How do you grip a helix whose small hydrophobic patch is hemmed in by charges of both signs? At this site, on an HTH marR-type domain-containing protein, isoleucines and a cysteine lie between arginines at one end and a run of glutamates toward the other. A binder has to cover the patch while accommodating those charges.

Here is the target: MPEISASLKMFMNLNIVQTLMVKKFDSRLSIQGISMTDFLILYQLGEAPDEKLRRTDLADKIGLTASGITRVLAPLEKIGLVRREANSRDARVSYVKLSVAGRRVLTEACIIAEEIAGELLTNVNNKRLSELTKALAELGGTIG

We start from this 63-residue minibinder: SRLAWLRELVDAALRRYQRALARYYRNGGTNPDDARALQRAGRVYRRFKARYDRYLPEYYRNQ

Predicted starting complex, target first:
């Protein structure tokens, strides 16, 4: 049996855990038609001043490329959860803004997401949870 | 505003808690999965309620 490092085990387990959490999230939110990535987008907008962000800033916060964020935003725009705002002073600046419908979906999704997180982390005490959260932030997690 | 969104979260959490209670009762009040769901929904509601109550004095102090 090959021996692997603690670092590689952590990386592999992080990928497995992420997959399991996304499956649980998607199954619980299927009626609202949003994915985990959609939820992260709506959440970042909801936390932002005036509920809008530059497209490039949103891409950075989610960890997507410029083309990646455009692709994910298109369906959300189509169903009316977000909208684009052009900056009339500088056409190169493009904002994404949370709609009223998007905020309603985000609000319901936050409640469900808290329930899912509680279920998945039932056996993790608060000290260990704080340590994990800090480590994830050091690795580039943008949720503060 | 932040206060308005926290209030919406509290209201949404309360509605979900009430639905979990109704399901638990409708299924006879003995289903362990419904009992666990009820406990979690109640805890989520209390968490957002506490956050809202904590924020309210801070919000008015900064107006």
């Amino acid at each position: 049996m090959p021996e692997i490092s603690a670092s590689l085990k952590m990386f592999m387990n992080l990928n497995i855990v992420q997959t399991l959490m996304v499956k649980k999230f998607d199954s619980r939110l299927s009626i609202q038609g949003i994915s985990m990535t959609d939820f992260l987008i709506l959440y970042q907008l909801g936390e932002a001043p005036d509920e809008k962000l530059r497209r490039t800033d949103l891409a950075d916060k989610i960890g997507l490329t410029a083309s990646g964020i455009t692709r994910v935003l298109a369906p959300l725009e189509k169903i009316g959860l977000v909208r684009r705002e052009a900056n009339s002073r500088d056409a190169r600046v493009s904002y994404v803004k949370l709609s009223v419908a998007g905020r309603r979906v985000l609000t319901e999704a936050c409640i469900i997401a808290e329930e899912i997180a509680g279920e998945l982390l039932t056996n993790v005490n608060n000290k260990r949870l704080s340590e994990l959260t800090k480590a994830l932030a050091e690795l580039g997690g943008t949720i503060g | 505003s932040r206060l308005a969104w926290l209030r919406e979260l509290v209201d949404a959490a309360l509605r979900r808690y009430q639905r979990a209670l109704a399901r638990y009762y409708r299924n006879g009040g003995t289903n362990p999965d419904d009992a666990r769901a009820l406990q979690r929904a109640g805890r989520v509601y209390r968490r957002f309620k506490a956050r809202y109550d904590r924020y309210l004095p801070e919000y008015y102090r900064n107006q």

The binder's first helix lies along target residues R103 to E115, and its second helix meets target I111, E114, E115 and E119. Each design is made from the best so far, the incumbent, and compared with it. All structures and binding effects here are computed estimates that experiments would have to confirm.

## Design 1: S1N, R15E

We begin with S1N at the binder's N-terminus and R15E in its first helix, and predicted binding is weaker. S1 only grazes target R103, whereas R15 forms a salt bridge with target E108. The variant cannot be placed reliably, but a glutamate facing another glutamate is a plausible cost.

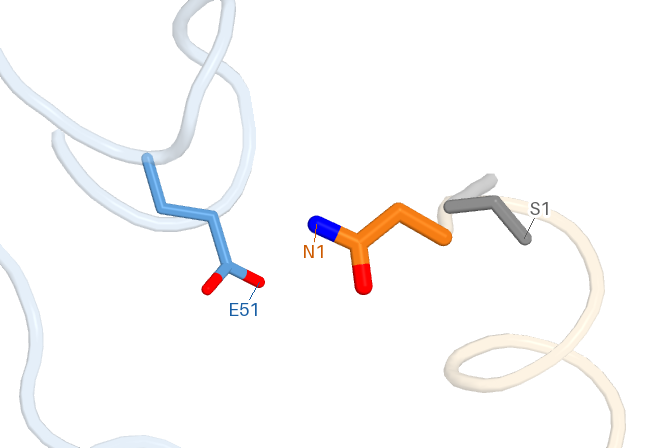
S1N near target E51, with the old side chain gray, the new one orange and target residues blue. In every panel, a dashed line is a polar contact in that particular model; the description keeps to bonds found in a majority of the models.

## Design 2: R40Q, V44I

R40Q and V44I, both in the second helix, leave predicted binding about the same. In the incumbent, R40 rests against target E119, and V44 against target E114 and E115. One mutation removes a charge and the other adds a carbon, but their new contacts are uncertain. We keep the starting design.

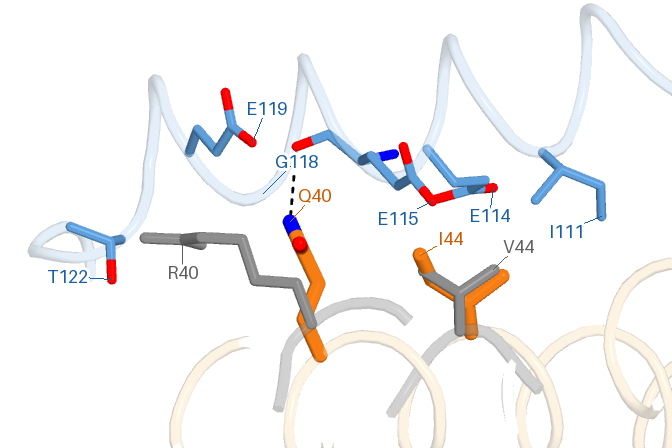
R40Q and V44I with target I111, E114, E115 and E119.

## Design 3: E8D, R16Y

With E8D and R16Y in the first helix, the predicted effect is roughly neutral, and neither is kept. E8 pairs with target R103, and aspartate preserves its charge. R16 bridges to target E115 but also sits near the positive target R28, so tyrosine may remove an attraction and a repulsion together. Without a dependable pose, that remains a guess.

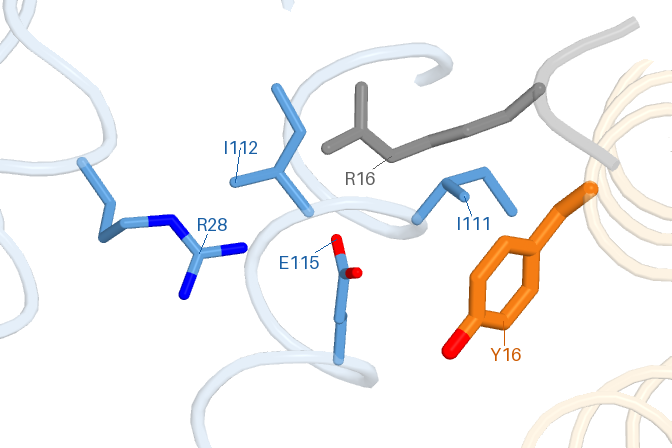
R16Y among target R28, I111, I112 and E115.

## Design 4: A20V

A20V, further along the first helix, comes out far ahead in the prediction and gives us a new incumbent. Neither alanine nor valine makes a lasting contact with the target, so the contacts don't explain the gain. Perhaps the larger side chain improves packing within the binder.

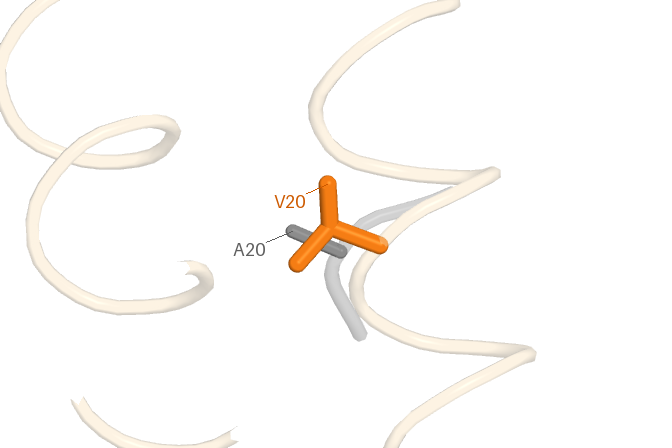
A20V, with no target residue close enough to draw.

## Design 5: W5L

W5L, early in the first helix, is predicted to weaken binding. Tryptophan lies against target L106 and hydrogen-bonds to target T107. Leucine, smaller and with no side-chain donor, only brushes this area. Binder E8 and A12 pick up some packing, apparently too little to compensate, and binder R15 now sits near the like-charged target R104.

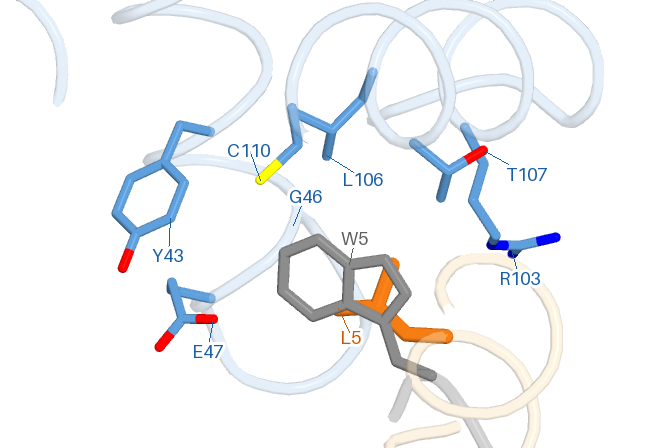
W5L beside target G46, R103, L106 and T107.

## Design 6: W5L, V44I, F48Y

Now combine W5L with V44I and F48Y in the second helix. Predicted binding is stronger, and all three are carried forward. L5 this time settles against target G46 and R103. I44 keeps valine's contacts and also reaches target I111. Y48 retains the ring's packing against target I111 and E114, and adds a hydrogen bond to that glutamate.

Since W5L alone falls behind, the second-helix pair seems to make the difference, though we cannot divide the credit between them.

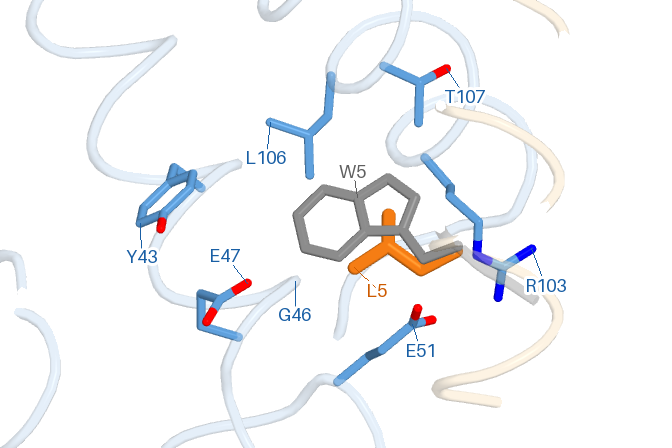
W5L with target G46, E47, R103 and T107.

## Design 7: E8R, R15Q, R16E

The predicted effect of E8R, R15Q and R16E together is strongly negative. The original residues form salt bridges with target R103, E108 and E115, respectively. No reliable pose emerges, but reversing two charges and erasing a third probably spoils the electrostatic match along the first helix.

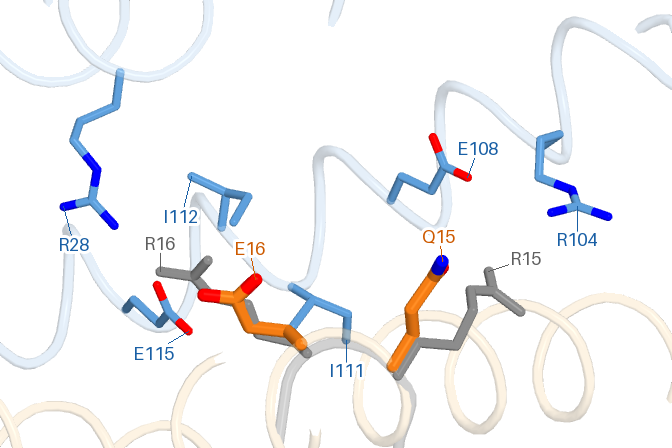
R16E and R15Q laid onto the earlier pose, near target R28, R104, E108 and E115.

## Design 8: D33R

D33R, in the second helix, comes out far behind in the prediction. Neither residue steadily touches the target, so the contacts offer no explanation. Aspartate often stabilizes the start of a helix, and another arginine might unsettle an already arginine-rich binder.

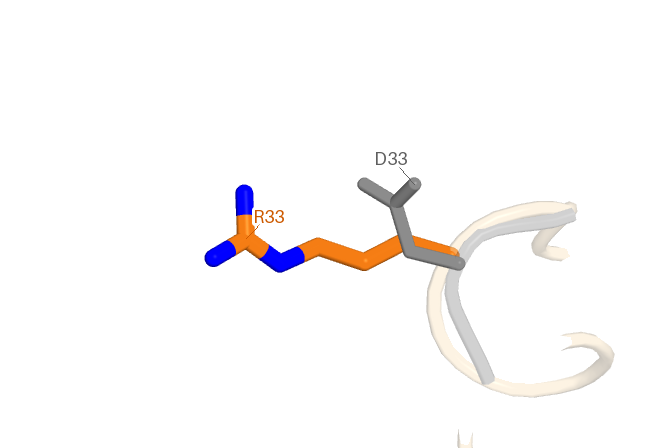
D33R, with no target residue within drawing range.

## Design 9: L9N

L9N, in the first helix, is predicted to weaken binding sharply. Leucine covers target T107 and C110, in the middle of the site. We cannot say where asparagine ends up, but a polar amide is likely a poor substitute in that nonpolar packing.

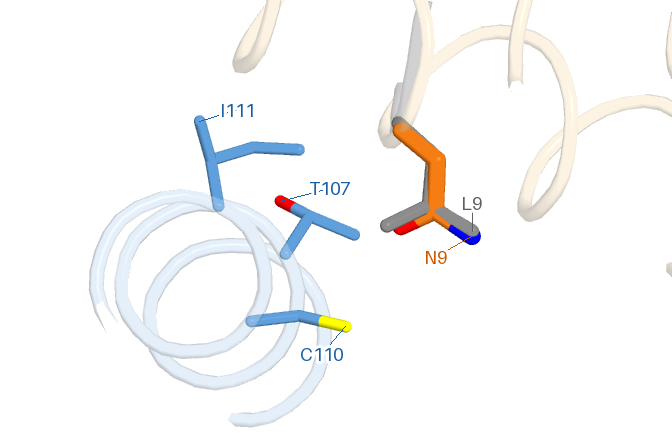
L9N overlaid on the earlier pose, with target T107, C110 and I111.

## Design 10: A4M, Y48Q

Pair A4M in the first helix with Y48Q in the second, and predicted binding is much weaker. A4 has no regular target partner, while Y48 supplies ring packing and the hydrogen bond to target E114. Losing tyrosine is the likelier cause, although the mutations come together and the new pose is unresolved.

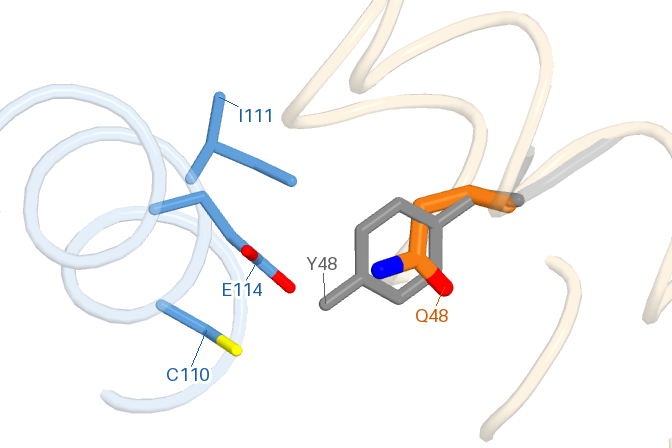
Y48Q laid onto the earlier pose, beside target C110, I111 and E114.

## Design 11: A13M

For A13M, the predicted effect is large and negative. This first-helix alanine puts its methyl group directly against target I111. The variant has no trustworthy placement, but a reasonable inference is that methionine needs more room than this close approach allows.

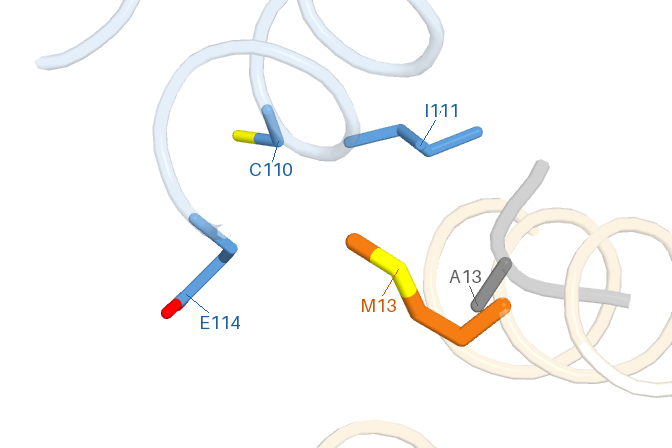
A13M facing target C110, I111 and E114.

## Design 12: R2Q, A12F, R47T

R2Q, A12F and R47T put the design far behind in the prediction. Q2 trades arginine's salt bridge and backbone hydrogen bond with target E47 for a hydrogen bond to the backbone of target G46. F12 touches target E108 and I111, where alanine touches T107 and E108. T47 gives up the salt bridge to target E114.

Elsewhere, binder R15 loses its bridge to target E108, and binder R40 its hydrogen bond to target G118. Binder L9 gains contact with target I111, but the added packing apparently cannot repay the polar losses.

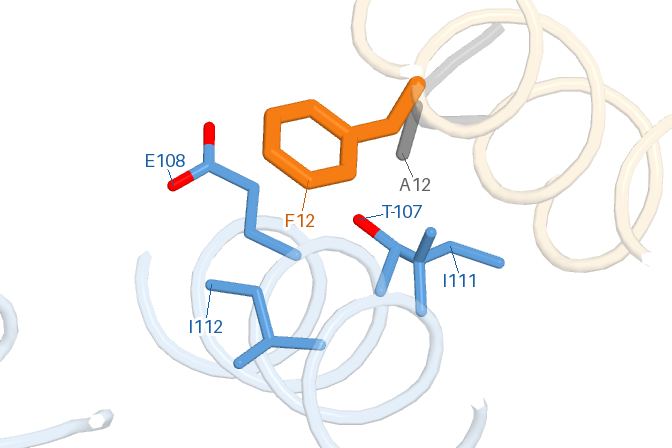
A12F among target T107, E108, I111 and I112.

## Design 13: L9S

With L9S, predicted binding is far weaker. Serine is small and polar, unlikely to cover target T107 and C110 as leucine does, and no clear pose results. Together with L9N, this suggests that the position needs hydrophobic bulk.

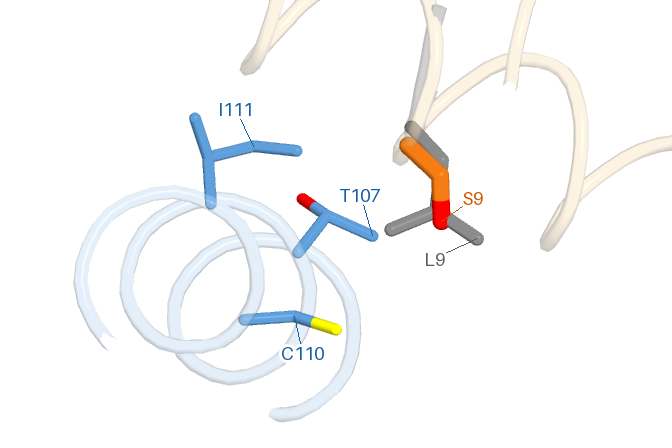
L9S superposed on the earlier pose, near target T107, C110 and I111.

## Design 14: E8Y, R15Y, Y48V

E8Y, R15Y and Y48V are predicted to weaken binding greatly. Neutral tyrosines cannot reproduce the salt bridges to target R103 and E108, and valine lacks the ring and hydroxyl that meet target I111 and E114. The new arrangement is uncertain, and any of these losses could contribute.

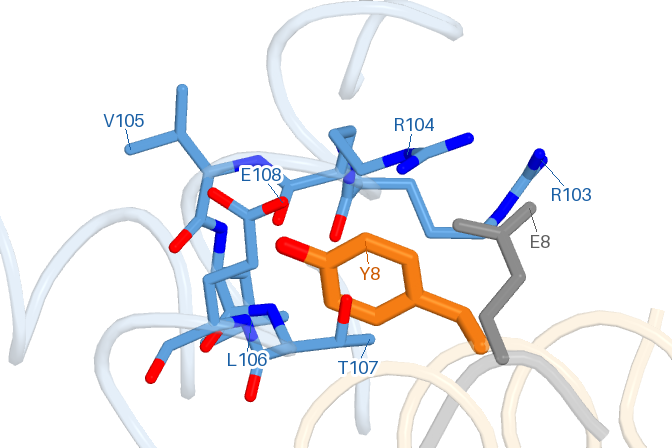
E8Y laid onto the earlier pose, along target residues R103 to E108.

## Design 15: R15D, Y48M

R15D with Y48M has a strongly negative predicted effect. Aspartate would relieve the like-charge pairing with target R104, but it would face target E108 with another acid, echoing R15E. Methionine stays hydrophobic but has no hydroxyl for target E114. Both explanations are inferences, since the variant's position is unclear.

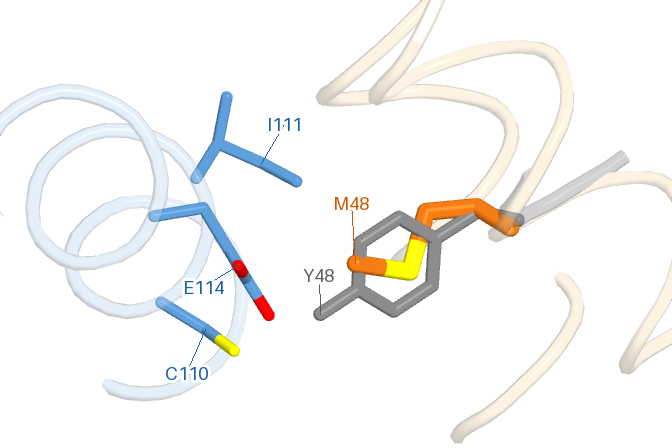
Y48M next to target C110, I111 and E114.

## Design 16: E8I, R19Q, R47K

Predicted binding is much weaker after E8I, R19Q and R47K. R19 has no stable target contact, and lysine keeps the charge that R47 offers target E114. Suspicion therefore falls on isoleucine, which cannot form the salt bridge to target R103, though we have neither a firm pose nor a separate test.

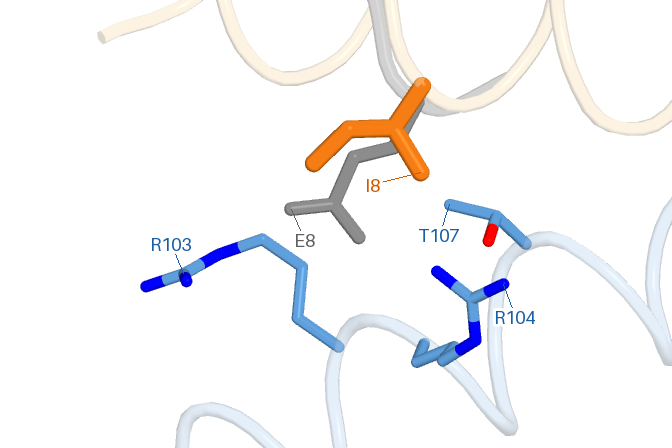
E8I near target R103, R104 and T107.

## Design 17: E8N, Y48V

The combination of E8N and Y48V comes out far behind in the prediction. Asparagine is polar but offers target R103 no charge, and valine again removes the ring and hydroxyl from beside target E114. With no settled pose, we cannot tell which matters more.

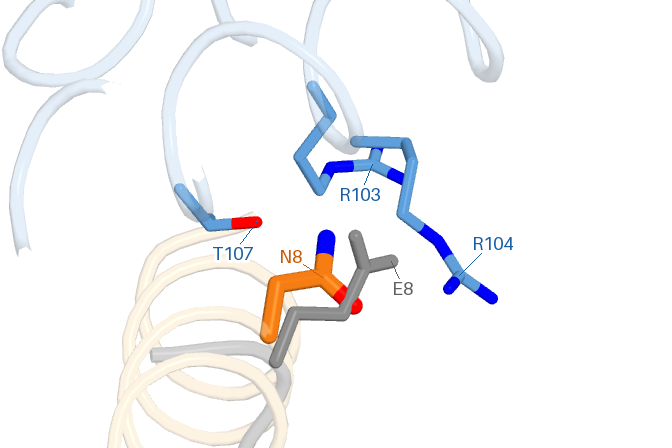
E8N overlaid on the earlier pose, with target R103, R104 and T107.

## Design 18: A4E, R19Q

A4E and R19Q, both in the first helix, are predicted to strengthen binding, and this design becomes the incumbent. Where alanine has no consistent partner, E4 forms a salt bridge with target R103, joining binder E8 at that arginine. Position 19 stays off the interface. The new bridge is the natural explanation, although A4E is not tested alone.

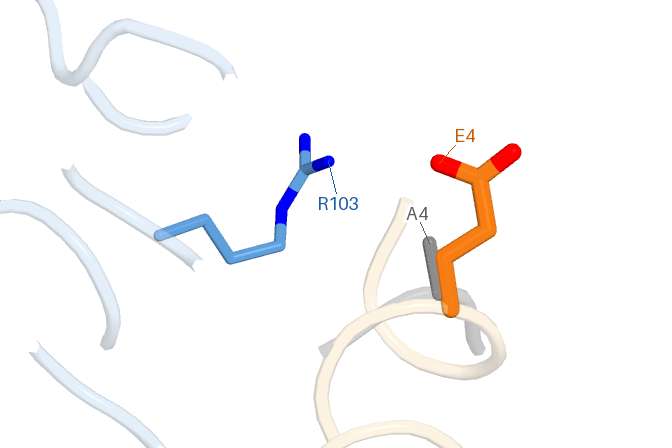
A4E beside target R103.

## Design 19: L9N, R40N

L9N together with R40N makes predicted binding far weaker. In the incumbent, R40 stretches along target E115, G118 and E119, hydrogen-bonding to target T122 and the G118 backbone. Asparagine probably lacks that reach, though its contacts are undetermined. L9N alone already has a large predicted cost, so we learn little about R40N itself.

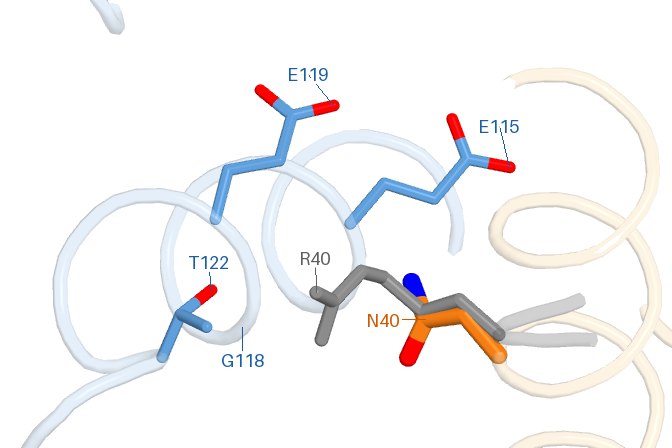
R40N with target E115, G118, E119 and T122.

## The resulting binder

The best overall is design 18, which carries A4E, W5L, R19Q, A20V, V44I and F48Y. It comes out far ahead of the start in the prediction, and its interface is modelled with confidence.

Its sequence is: SRLELLRELVDAALRRYQQVLARYYRNGGTNPDDARALQRAGRIYRRYKARYDRYLPEYYRNQ

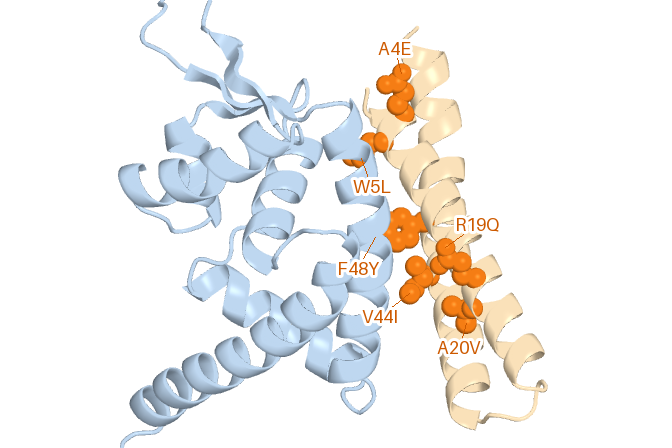
The final complex, with the target pale blue, the binder pale orange and side chains that differ from the start as orange spheres.

So what does this target want? At the centre, the predictions favor a close nonpolar fit: binder L9 over target T107 and C110, and a small alanine at position 13 against target I111. On the second helix they favor I44 and Y48 together, covering target I111 and offering a hydroxyl to target E114.

Around that core, they favor complementary charges. Binder E4 and E8 face target R103, while binder R2, R15, R16 and R47 meet target E47, E108, E115 and E114, respectively. This evidence comes from combined mutations, and R16 can be replaced in one combination with little change. Away from the interface, the predictions prefer valine at binder position 20 and aspartate at 33.

They argue against a polar residue at binder position 9, bulk at 13, losing the aromatic ring at 48, and removing or reversing the charges at 8 and 15.